# An antibody Fv against a DUF5666 domain-containing protein

The target was a DUF5666 domain-containing protein from a Solirubrobacterales bacterium, possibly a single domain of it. The site was a face of beta strands with adjoining loops, mixing hydrophobic patches with charged side chains.

Target: MKRIAALAATATVLAIPAAAQANTIDQEGFIAGDKSATVRLRVKVTNGEAKKIGGFRVKNVEANCGKKVIRIQLTALVPVKVESDGGFKVRLPDGDGGVLRISGNVEDSGHSTVGSLKTNDFKAGDMTCMVSKQRFTTASN

Starting Fv: VH: QVQLVQSGAEVKKPGSSVKVSCKASGYTFNAYNIHWVRQAPGQGLEWMGWIFIFEGYTQYNEKFKGRVTITADKSTSTAYMELSSLRSEDTAVYYCAREGLYRNYWGQGTTVTVSS VL: DIQMTQSPSSLSASVGDRVTITCKASQNINKWLAWYQQKPGKAPKSLISSANKLQSGVPSRFSGSGSGTDFTLTISSLQPEDFATYFCQQDLIASWTFGQGTKVEIK

Computed backbone of the complex, before any changes:
């Protein structure tokens, strides 16, 4: 399995005294239509409102490499802001011309997420690959 | 609790179209996918297609390609399946099913009878 | 396409009998196999998901086992309400496929 590692600009969550705890909710699920490809992520919730999303780990997702299709891992670990309507966007360059994009909506006060991910062309060893738009749903247990 | 309530039975002539509705409640509608499955009398279950509601993305069973359209209305939490150019072999009970991460939930079914 | 083959197509059994139904997938579907019970004129009822996860409200006499390509539904002591048709389903990929069904009848 081949992996793109990308970094985005840092987002900082300020800690608040004990009565206003920032809770982290782990979610897991699948690429829509293919349960062999898994998605994990984390949502940071303050007072019942989703504030940050990150810790993405996408395993066994299809990548098109010319005439070959391979299965790879993608990660996007740096949290990004969740907007008041639940929307989020992640843009993560890999430093070698590839860009991972993840976007979607956090629902159910941080307990579910629906979204999509894709890349432009990126290098995987001696191959040039891309992940066409993949859709996902995750939820907390 | 998750609930899917489908529209009532329909009797149709060959060559016409039918549109079955599936009203969802008890969950965040656009966060889950809806499948459509049918069952002809005395037969097994046959997958027709699905919709990723958040984006309106659909895939269809190639058998029905060109005749089936699956849509959703987020404002009413309702999914639809339209089957056109009906034939007598399209006589069946049509089910919507919500795909869950660990289980699926089914509507009660809608009987569509295609007869001259 | 992933083909699902159930065995047997039908069986006759008495109340109290142990009933075993098998389902074979044409390729590895890991644990992504569901079992349903269906009575005439009714929608399928979820019994088992993920090969062996008993659904809420389903009696403990129902159990599922298997992974990969070979799966089994077991009813340990058949009850009168268990006379029905049972289907397996792969939900590994969105193009769902179903076994042809197993009708369990009164002997």

Every statement about binding here was inferred from predicted structures, and nothing was measured. HC and LC mark the antibody's heavy and light chains, each numbered sequentially.

In the starting model, CDR-H2 laid HC Trp50, Phe52 and Phe54 across the target from Ala32 to Val114, while HC Glu55 paired with target Lys133 and Arg135. CDR-L3 held the target's Gly33–Ser36 loop, and LC Trp32 lay against target Phe30 and Lys35. CDR-H3 also reached target Phe30, and CDR-H1 met the acidic Glu107 and Asp108. Each variant was made from the best design so far and compared with it.

## The loops around target Phe30, Lys35 and Asp108

The first variant combined HC Leu101Ile with LC Ala94Asn and ranked far lower. HC Leu101 had rested against target Phe30, Thr138 and Ala139, and LC Ala94 had fitted against target Gly33 with a hydrogen bond between their backbones. The variant could not be placed reliably on the target. Isoleucine's early branch or asparagine's extra polar bulk may have spoiled a close fit, but the two could not be separated.

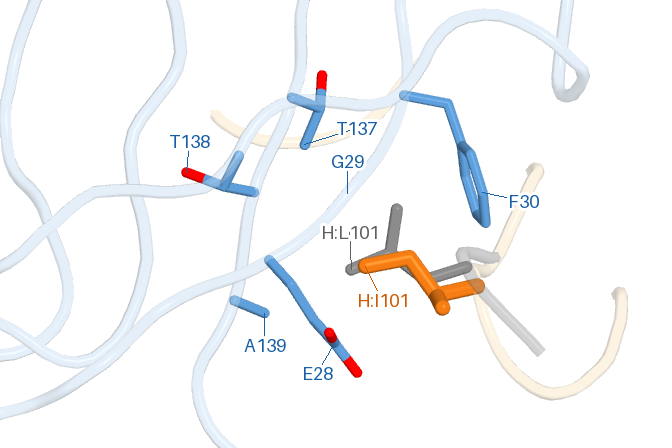
HC Leu101Ile near target Phe30, Thr138 and Ala139, with the old side chain in gray, the new one in orange and target residues in blue. Throughout, dashed lines are the polar contacts of just the one model drawn; the text follows the consensus of the predictions, so the two can differ.

HC Thr28Ile with HC Gly100Met ranked about level with the start and was not kept. HC Thr28 had touched target Glu107 and hydrogen-bonded to Asp108, whereas isoleucine, lacking a hydroxyl, merely leaned on Asp108. Methionine at HC 100 only grazed target Lys35, as glycine had. That exposed hydrogen bond seemed to be worth little.

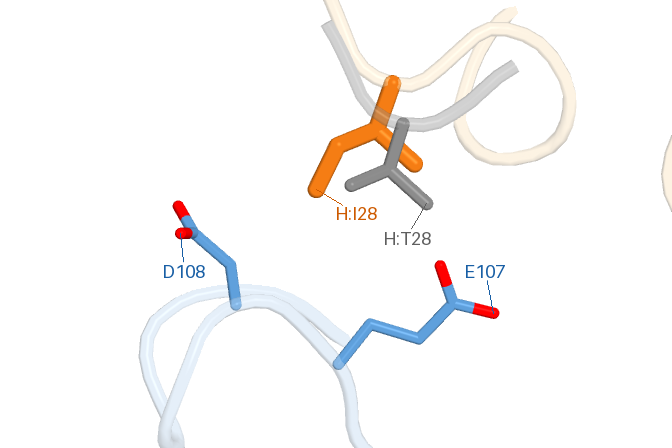
HC Thr28Ile beside target Glu107 and Asp108.

Swapping LC Asp91Glu and LC Leu92Glu together dropped the design far down the ranking. LC Asp91 had formed a salt bridge with target Lys35, while LC Leu92 lay along Lys35 and Ser36 and bonded to the Lys35 backbone. No dependable model of the complex emerged. More negative charge might seem to suit a lysine, but this one probably needed an acid of the right reach and a nonpolar neighbour for its stem.

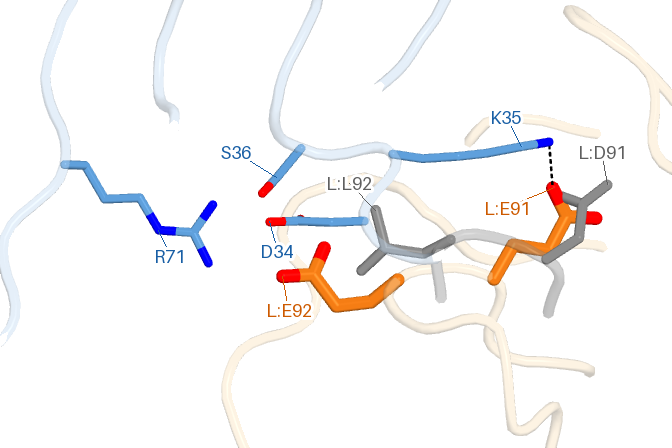
LC Asp91Glu and Leu92Glu with target Asp34, Lys35 and Ser36.

## CDR-H2 and the neighbouring CDR-H1

HC Glu55Gln, made alone, ranked far lower. The glutamate had bridged target Lys133 and Arg135, and with glutamine the prediction no longer settled on a trustworthy arrangement. Glutamine has nearly the same size and shape, so the negative charge was very likely what this basic patch required.

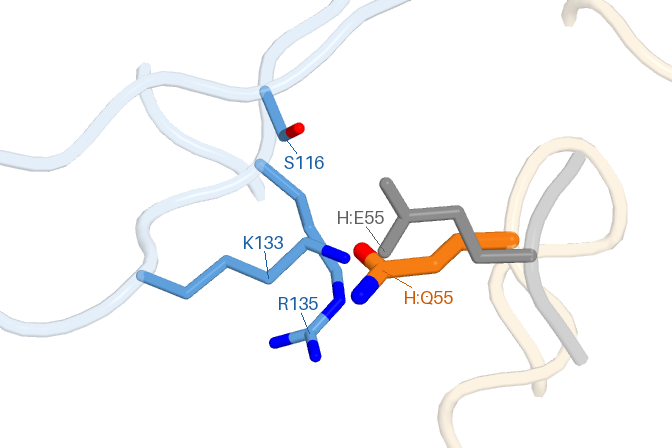
HC Glu55Gln, laid onto the earlier design's pose, with target Ser116, Lys133 and Arg135.

The ranking hardly moved with HC Tyr32Phe, and the tyrosine stayed. It had only brushed target Ala139, and phenylalanine made no consistent contact, so the hydroxyl apparently contributed little in this setting.

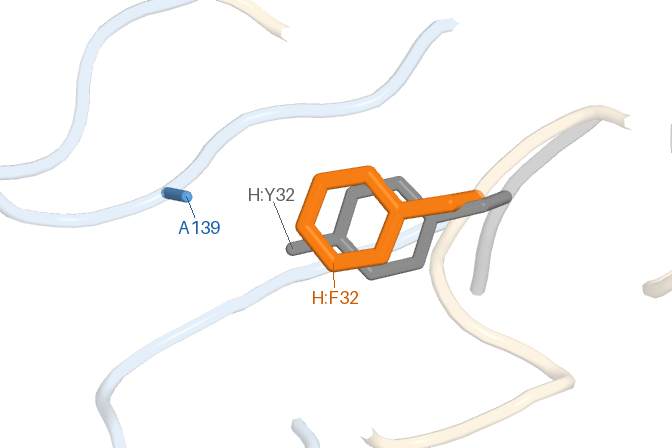
HC Tyr32Phe near target Ala139.

A variant carrying HC Phe52Met and HC Leu101Ala ranked lower. The HC Phe52 ring had sat among target Ala32, Val114, Arg135 and Phe136, and methionine kept only Arg135. Alanine at HC 101 gave up leucine's seat on target Phe30, Thr138 and Ala139, just skimming Phe30 and Lys35. Both swaps thinned the hydrophobic contact, and either could have been responsible.

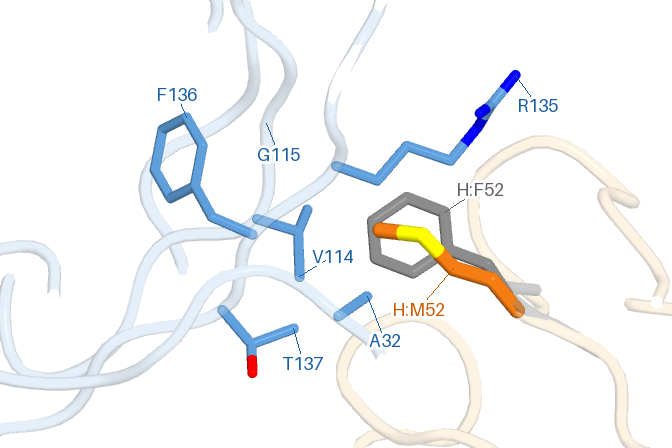
HC Phe52Met among target Ala32, Val114, Arg135 and Phe136.

On its own, HC Phe52Ile also ranked below the start. Isoleucine reached target Ala32 and Arg135 but lost Val114 and Phe136. Being hydrophobic was evidently not enough: the spot seemed to call for the span of a flat ring.

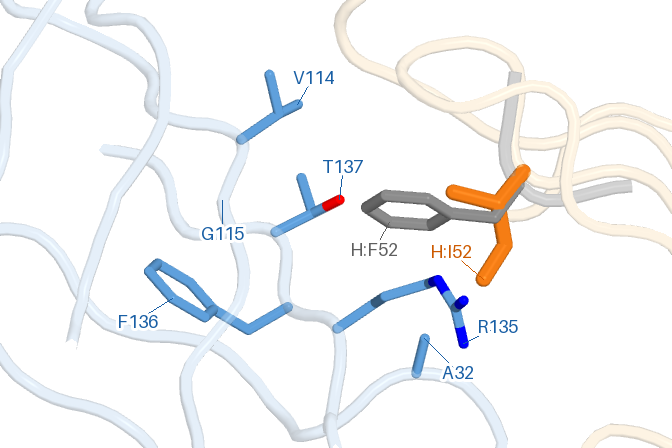
HC Phe52Ile with target Ala32, Val114, Arg135 and Phe136.

## CDR-L3 beside target Asp34

LC Ile93Lys with LC Ser95Pro ranked higher and became the best design so far. The isoleucine had scarcely met target Gly33 and Asp34, but lysine settled against Asp34, although this put its charge near target Arg71. Neither serine nor proline at LC 95 held a contact. Elsewhere, LC Ala94 lost its snug fit against target Gly33 but kept the backbone bond, while HC Ala31 gained a backbone hydrogen bond to target Thr137 and HC Tyr32 came to rest on that residue. Lysine may have suited the aspartate and proline may have stiffened the loop, but neither was tested alone.

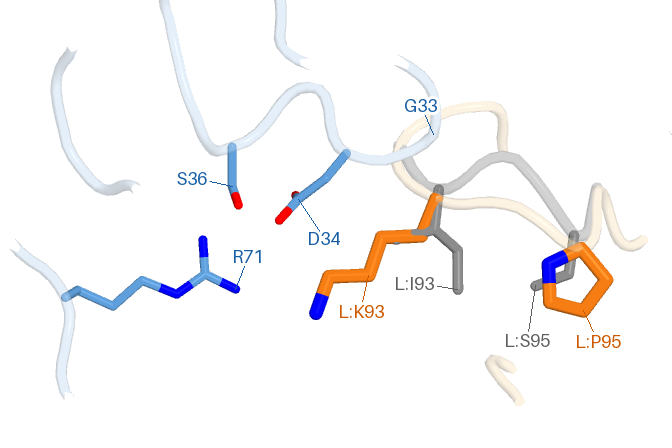
LC Ile93Lys and Ser95Pro with target Gly33, Asp34 and Arg71.

## The heavy chain along target Arg135 to Ala139

HC Glu55Ala with HC Tyr57Asp ranked far lower. HC Glu55, by now also hydrogen-bonded to target Ser116, had paired with Lys133 and Arg135, and alanine merely touched Arg135. Aspartate at HC 57 replaced the tyrosine's contact with that arginine by a salt bridge, yet left Lys133 and Ser116 without their partner. Together with the glutamine result, this suggested that the acid's position mattered, though losing the tyrosine may have added to the cost.

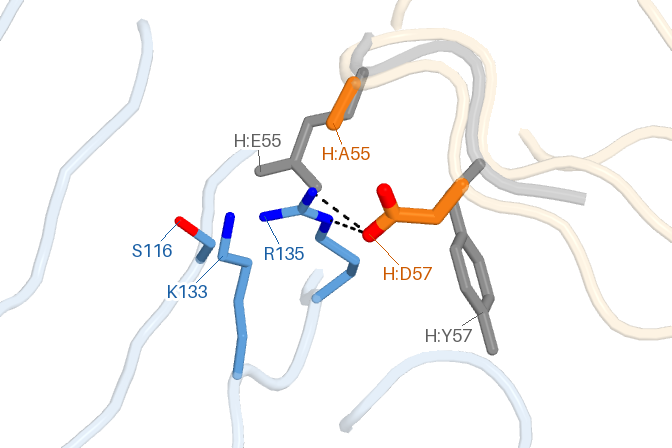
HC Glu55Ala and Tyr57Asp facing target Ser116, Lys133 and Arg135.

Pairing HC Asn33Tyr with HC Glu99Trp gave a much lower rank. The tyrosine firmed up asparagine's faint contact with target Ala32, while the tryptophan found no lasting partner where glutamate had grazed target Lys35. LC Trp96 gained contact with target Gly33, but HC Thr28 lost Glu107, and HC Ala31 and Tyr32 lost Thr137. The added bulk probably pushed CDR-H1 out of position.

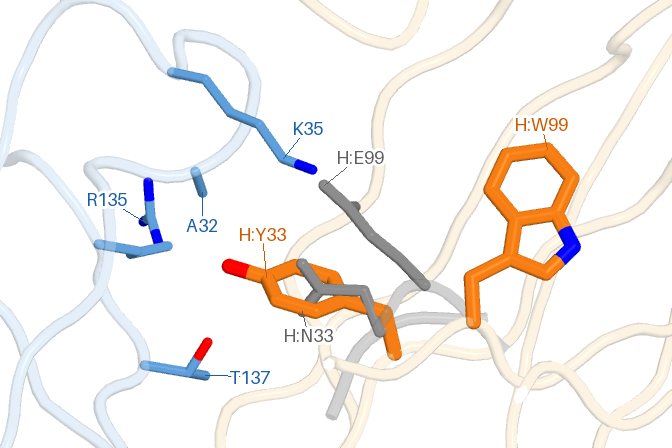
HC Asn33Tyr and Glu99Trp with target Ala32, Lys35 and Thr137.

The single swap HC Leu101His ranked higher and was carried forward. Histidine kept leucine's contacts with target Phe30, Thr138 and Ala139 and also reached Thr137, hydrogen-bonding to both its backbone and its side chain. HC Ala31 and Tyr32 let go of Thr137 in exchange. A compact ring with polar nitrogens plausibly suited a spot where an aromatic residue adjoined a polar strand.

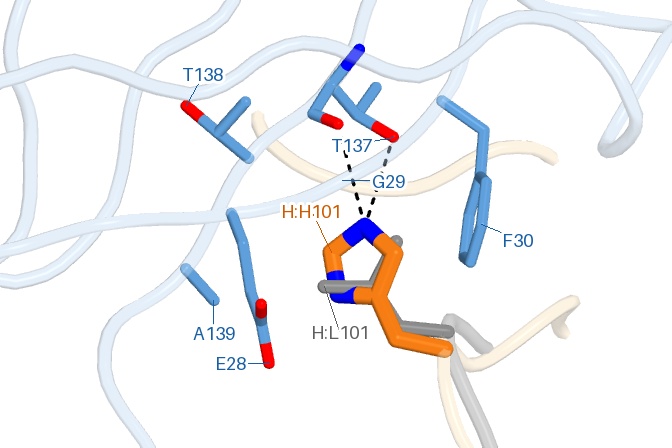
HC Leu101His with target Phe30, Thr137, Thr138 and Ala139.

HC Phe52Trp with HC Tyr57Ile fell far below that design in rank. Tryptophan touched target Val114, Gly115 and Arg135 but lost Ala32 and Phe136, while isoleucine still met Arg135 as the tyrosine had. HC Glu55 lost its bond to target Ser116 and its close fit against Arg135, and HC His101 lost its bond to the Thr137 backbone. The larger ring may have unseated its neighbours, although the second swap could share the blame.

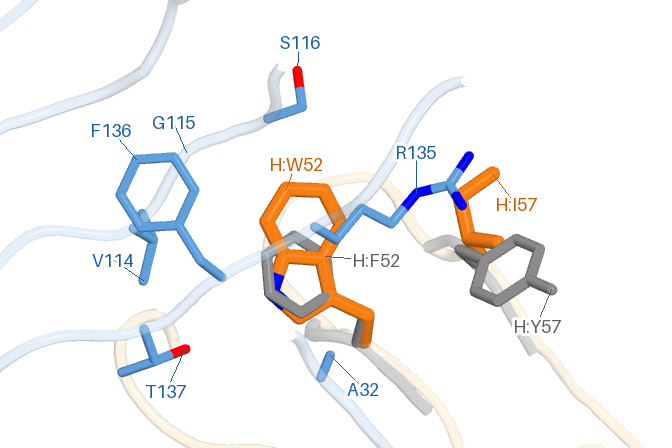
HC Phe52Trp and Tyr57Ile with target Val114, Gly115, Ser116 and Arg135.

Combining HC Thr28Asn with the reversion HC His101Leu lowered the rank. Asparagine hydrogen-bonded to both target Glu107 and Asp108, where threonine had bonded only to Asp108. Leucine, however, gave up histidine's bonds to target Thr137 and its contact with Thr138, keeping Phe30 and Ala139. HC Ala31 regained its backbone bond to Thr137. The decline was consistent with losing the histidine, with the extra bond at the rim failing to compensate.

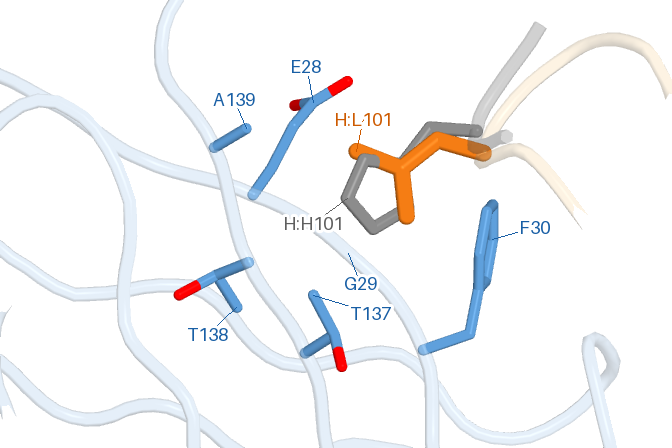
HC His101Leu near target Phe30, Thr137, Thr138 and Ala139.

The same HC His101Leu reversion, this time with HC Tyr102Asp, ranked about the same as the best design so far and was not adopted. Leucine again lost the target Thr137 bonds but held Phe30, Thr138 and Ala139, and both HC Ala31 and Tyr32 returned to Thr137. HC Tyr102 had only brushed target Asn141, and aspartate made no regular contact. These contacts resembled those of the earlier, lower-ranked leucine design, so they did not explain the tie.

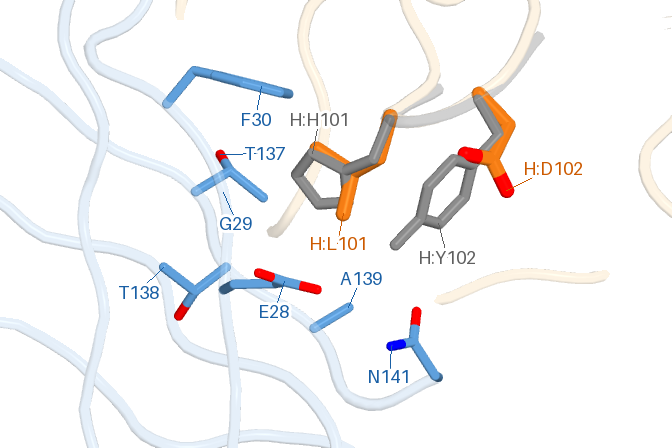
HC His101Leu and Tyr102Asp with target Phe30, Thr137, Ala139 and Asn141.

## The heavy-chain loops from target Glu107 to Phe30

With HC Asn30Thr and HC Ala31Val, the design ranked higher, and both swaps were kept. Threonine remained as loosely associated with target Glu107 and Val114 as asparagine had been. Alanine had only skimmed target Ser112, Val114 and Thr137, whereas valine nestled against Glu107 and Ser112 and bonded to Thr137 through its backbone. HC Tyr32 regained Thr137, while HC His101 lost its bond to that side chain but kept the one to the backbone. Valine filling a small gap was the likelier explanation, though no variant isolated it.

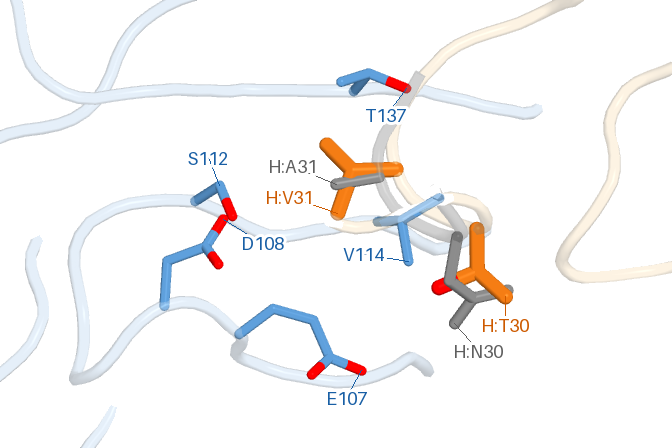
HC Asn30Thr and Ala31Val with target Glu107, Ser112, Val114 and Thr137.

HC Phe52Trp, now with HC Tyr102Met, ranked lower. Tryptophan again traded target Ala32 and Phe136 for Gly115, and HC Glu55 lost both its Ser116 bond and its Arg135 salt bridge. Methionine had no persistent contact where HC Tyr102 had lightly touched target Glu28. Both variants with tryptophan at HC 52 had thus disturbed the neighbouring acid, suggesting that the ring was too large.

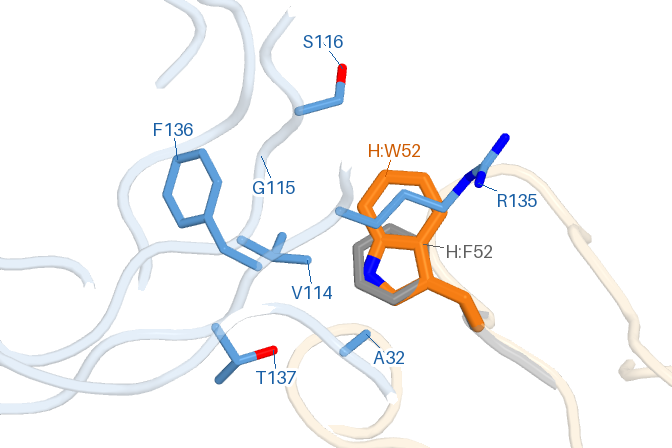
HC Phe52Trp with target Val114, Gly115, Ser116 and Arg135.

HC Thr28His with HC His101Trp ranked far lower. Histidine at HC 28 touched target Asp108 without threonine's hydrogen bond or its Glu107 contact. Tryptophan at HC 101 lay against target Gly29 and Phe30, abandoning Thr137, Thr138 and the hydrogen bonds to Lys35 and Thr137, while HC Glu99 moved against Lys35. Since isoleucine had lost the same contacts at HC 28 with little effect, the oversized tryptophan was the more probable cause.

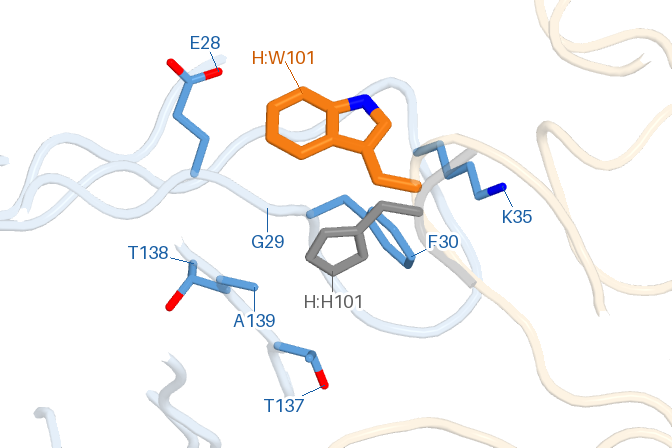
HC His101Trp with target Gly29, Phe30, Lys35, Thr137 and Thr138.

## What this target wants

The best design overall carried HC Asn30Thr, Ala31Val and Leu101His with LC Ile93Lys and Ser95Pro. It ranked far higher than the start, and its interface was predicted with confidence.

Final Fv: VH: QVQLVQSGAEVKKPGSSVKVSCKASGYTFTVYNIHWVRQAPGQGLEWMGWIFIFEGYTQYNEKFKGRVTITADKSTSTAYMELSSLRSEDTAVYYCAREGHYRNYWGQGTTVTVSS VL: DIQMTQSPSSLSASVGDRVTITCKASQNINKWLAWYQQKPGKAPKSLISSANKLQSGVPSRFSGSGSGTDFTLTISSLQPEDFATYFCQQDLKAPWTFGQGTKVEIK

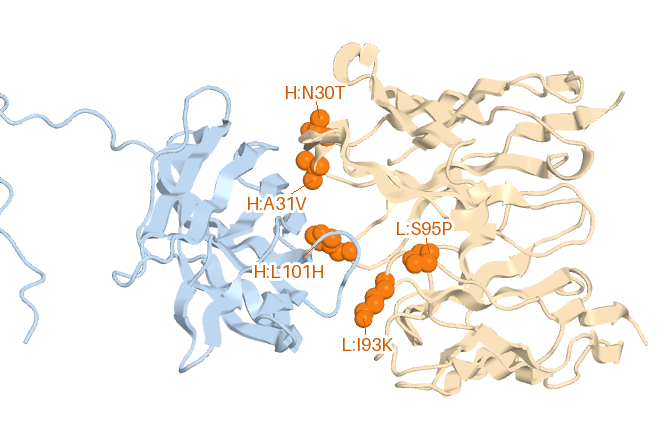
The whole final complex, with the target in pale blue, the binder in pale orange and the side chains that differ from the start as orange spheres.

The predictions favored glutamate at HC 55, facing target Lys133, Arg135 and Ser116, and phenylalanine at HC 52, spanning target Ala32, Val114 and Phe136. HC Trp50, Phe54 and Tyr57 completed that aromatic surface, though the first two were never varied. At HC 101 they favored histidine, able to lie against target Phe30 while bonding to Thr137, with leucine a workable second. Valine at HC 31, alongside threonine at HC 30, suited the surface by target Glu107 and Ser112.

On the light chain, the models favored keeping LC Asp91 and Leu92 around target Lys35, supported by LC Trp32, and the small LC Ala94 by target Gly33. Lysine at LC 93, next to target Asp34, was favored together with proline at LC 95.

The predictions argued against neutralizing or relocating the HC 55 charge and against aliphatic substitutes at HC 52. Variants with tryptophan at HC 52 or 101, paired bulky rings at HC 33 and 99, or paired glutamates at LC 91 and 92 also ranked lower. Overall, they favored side chains sized to their pockets, with charges placed directly opposite their partners.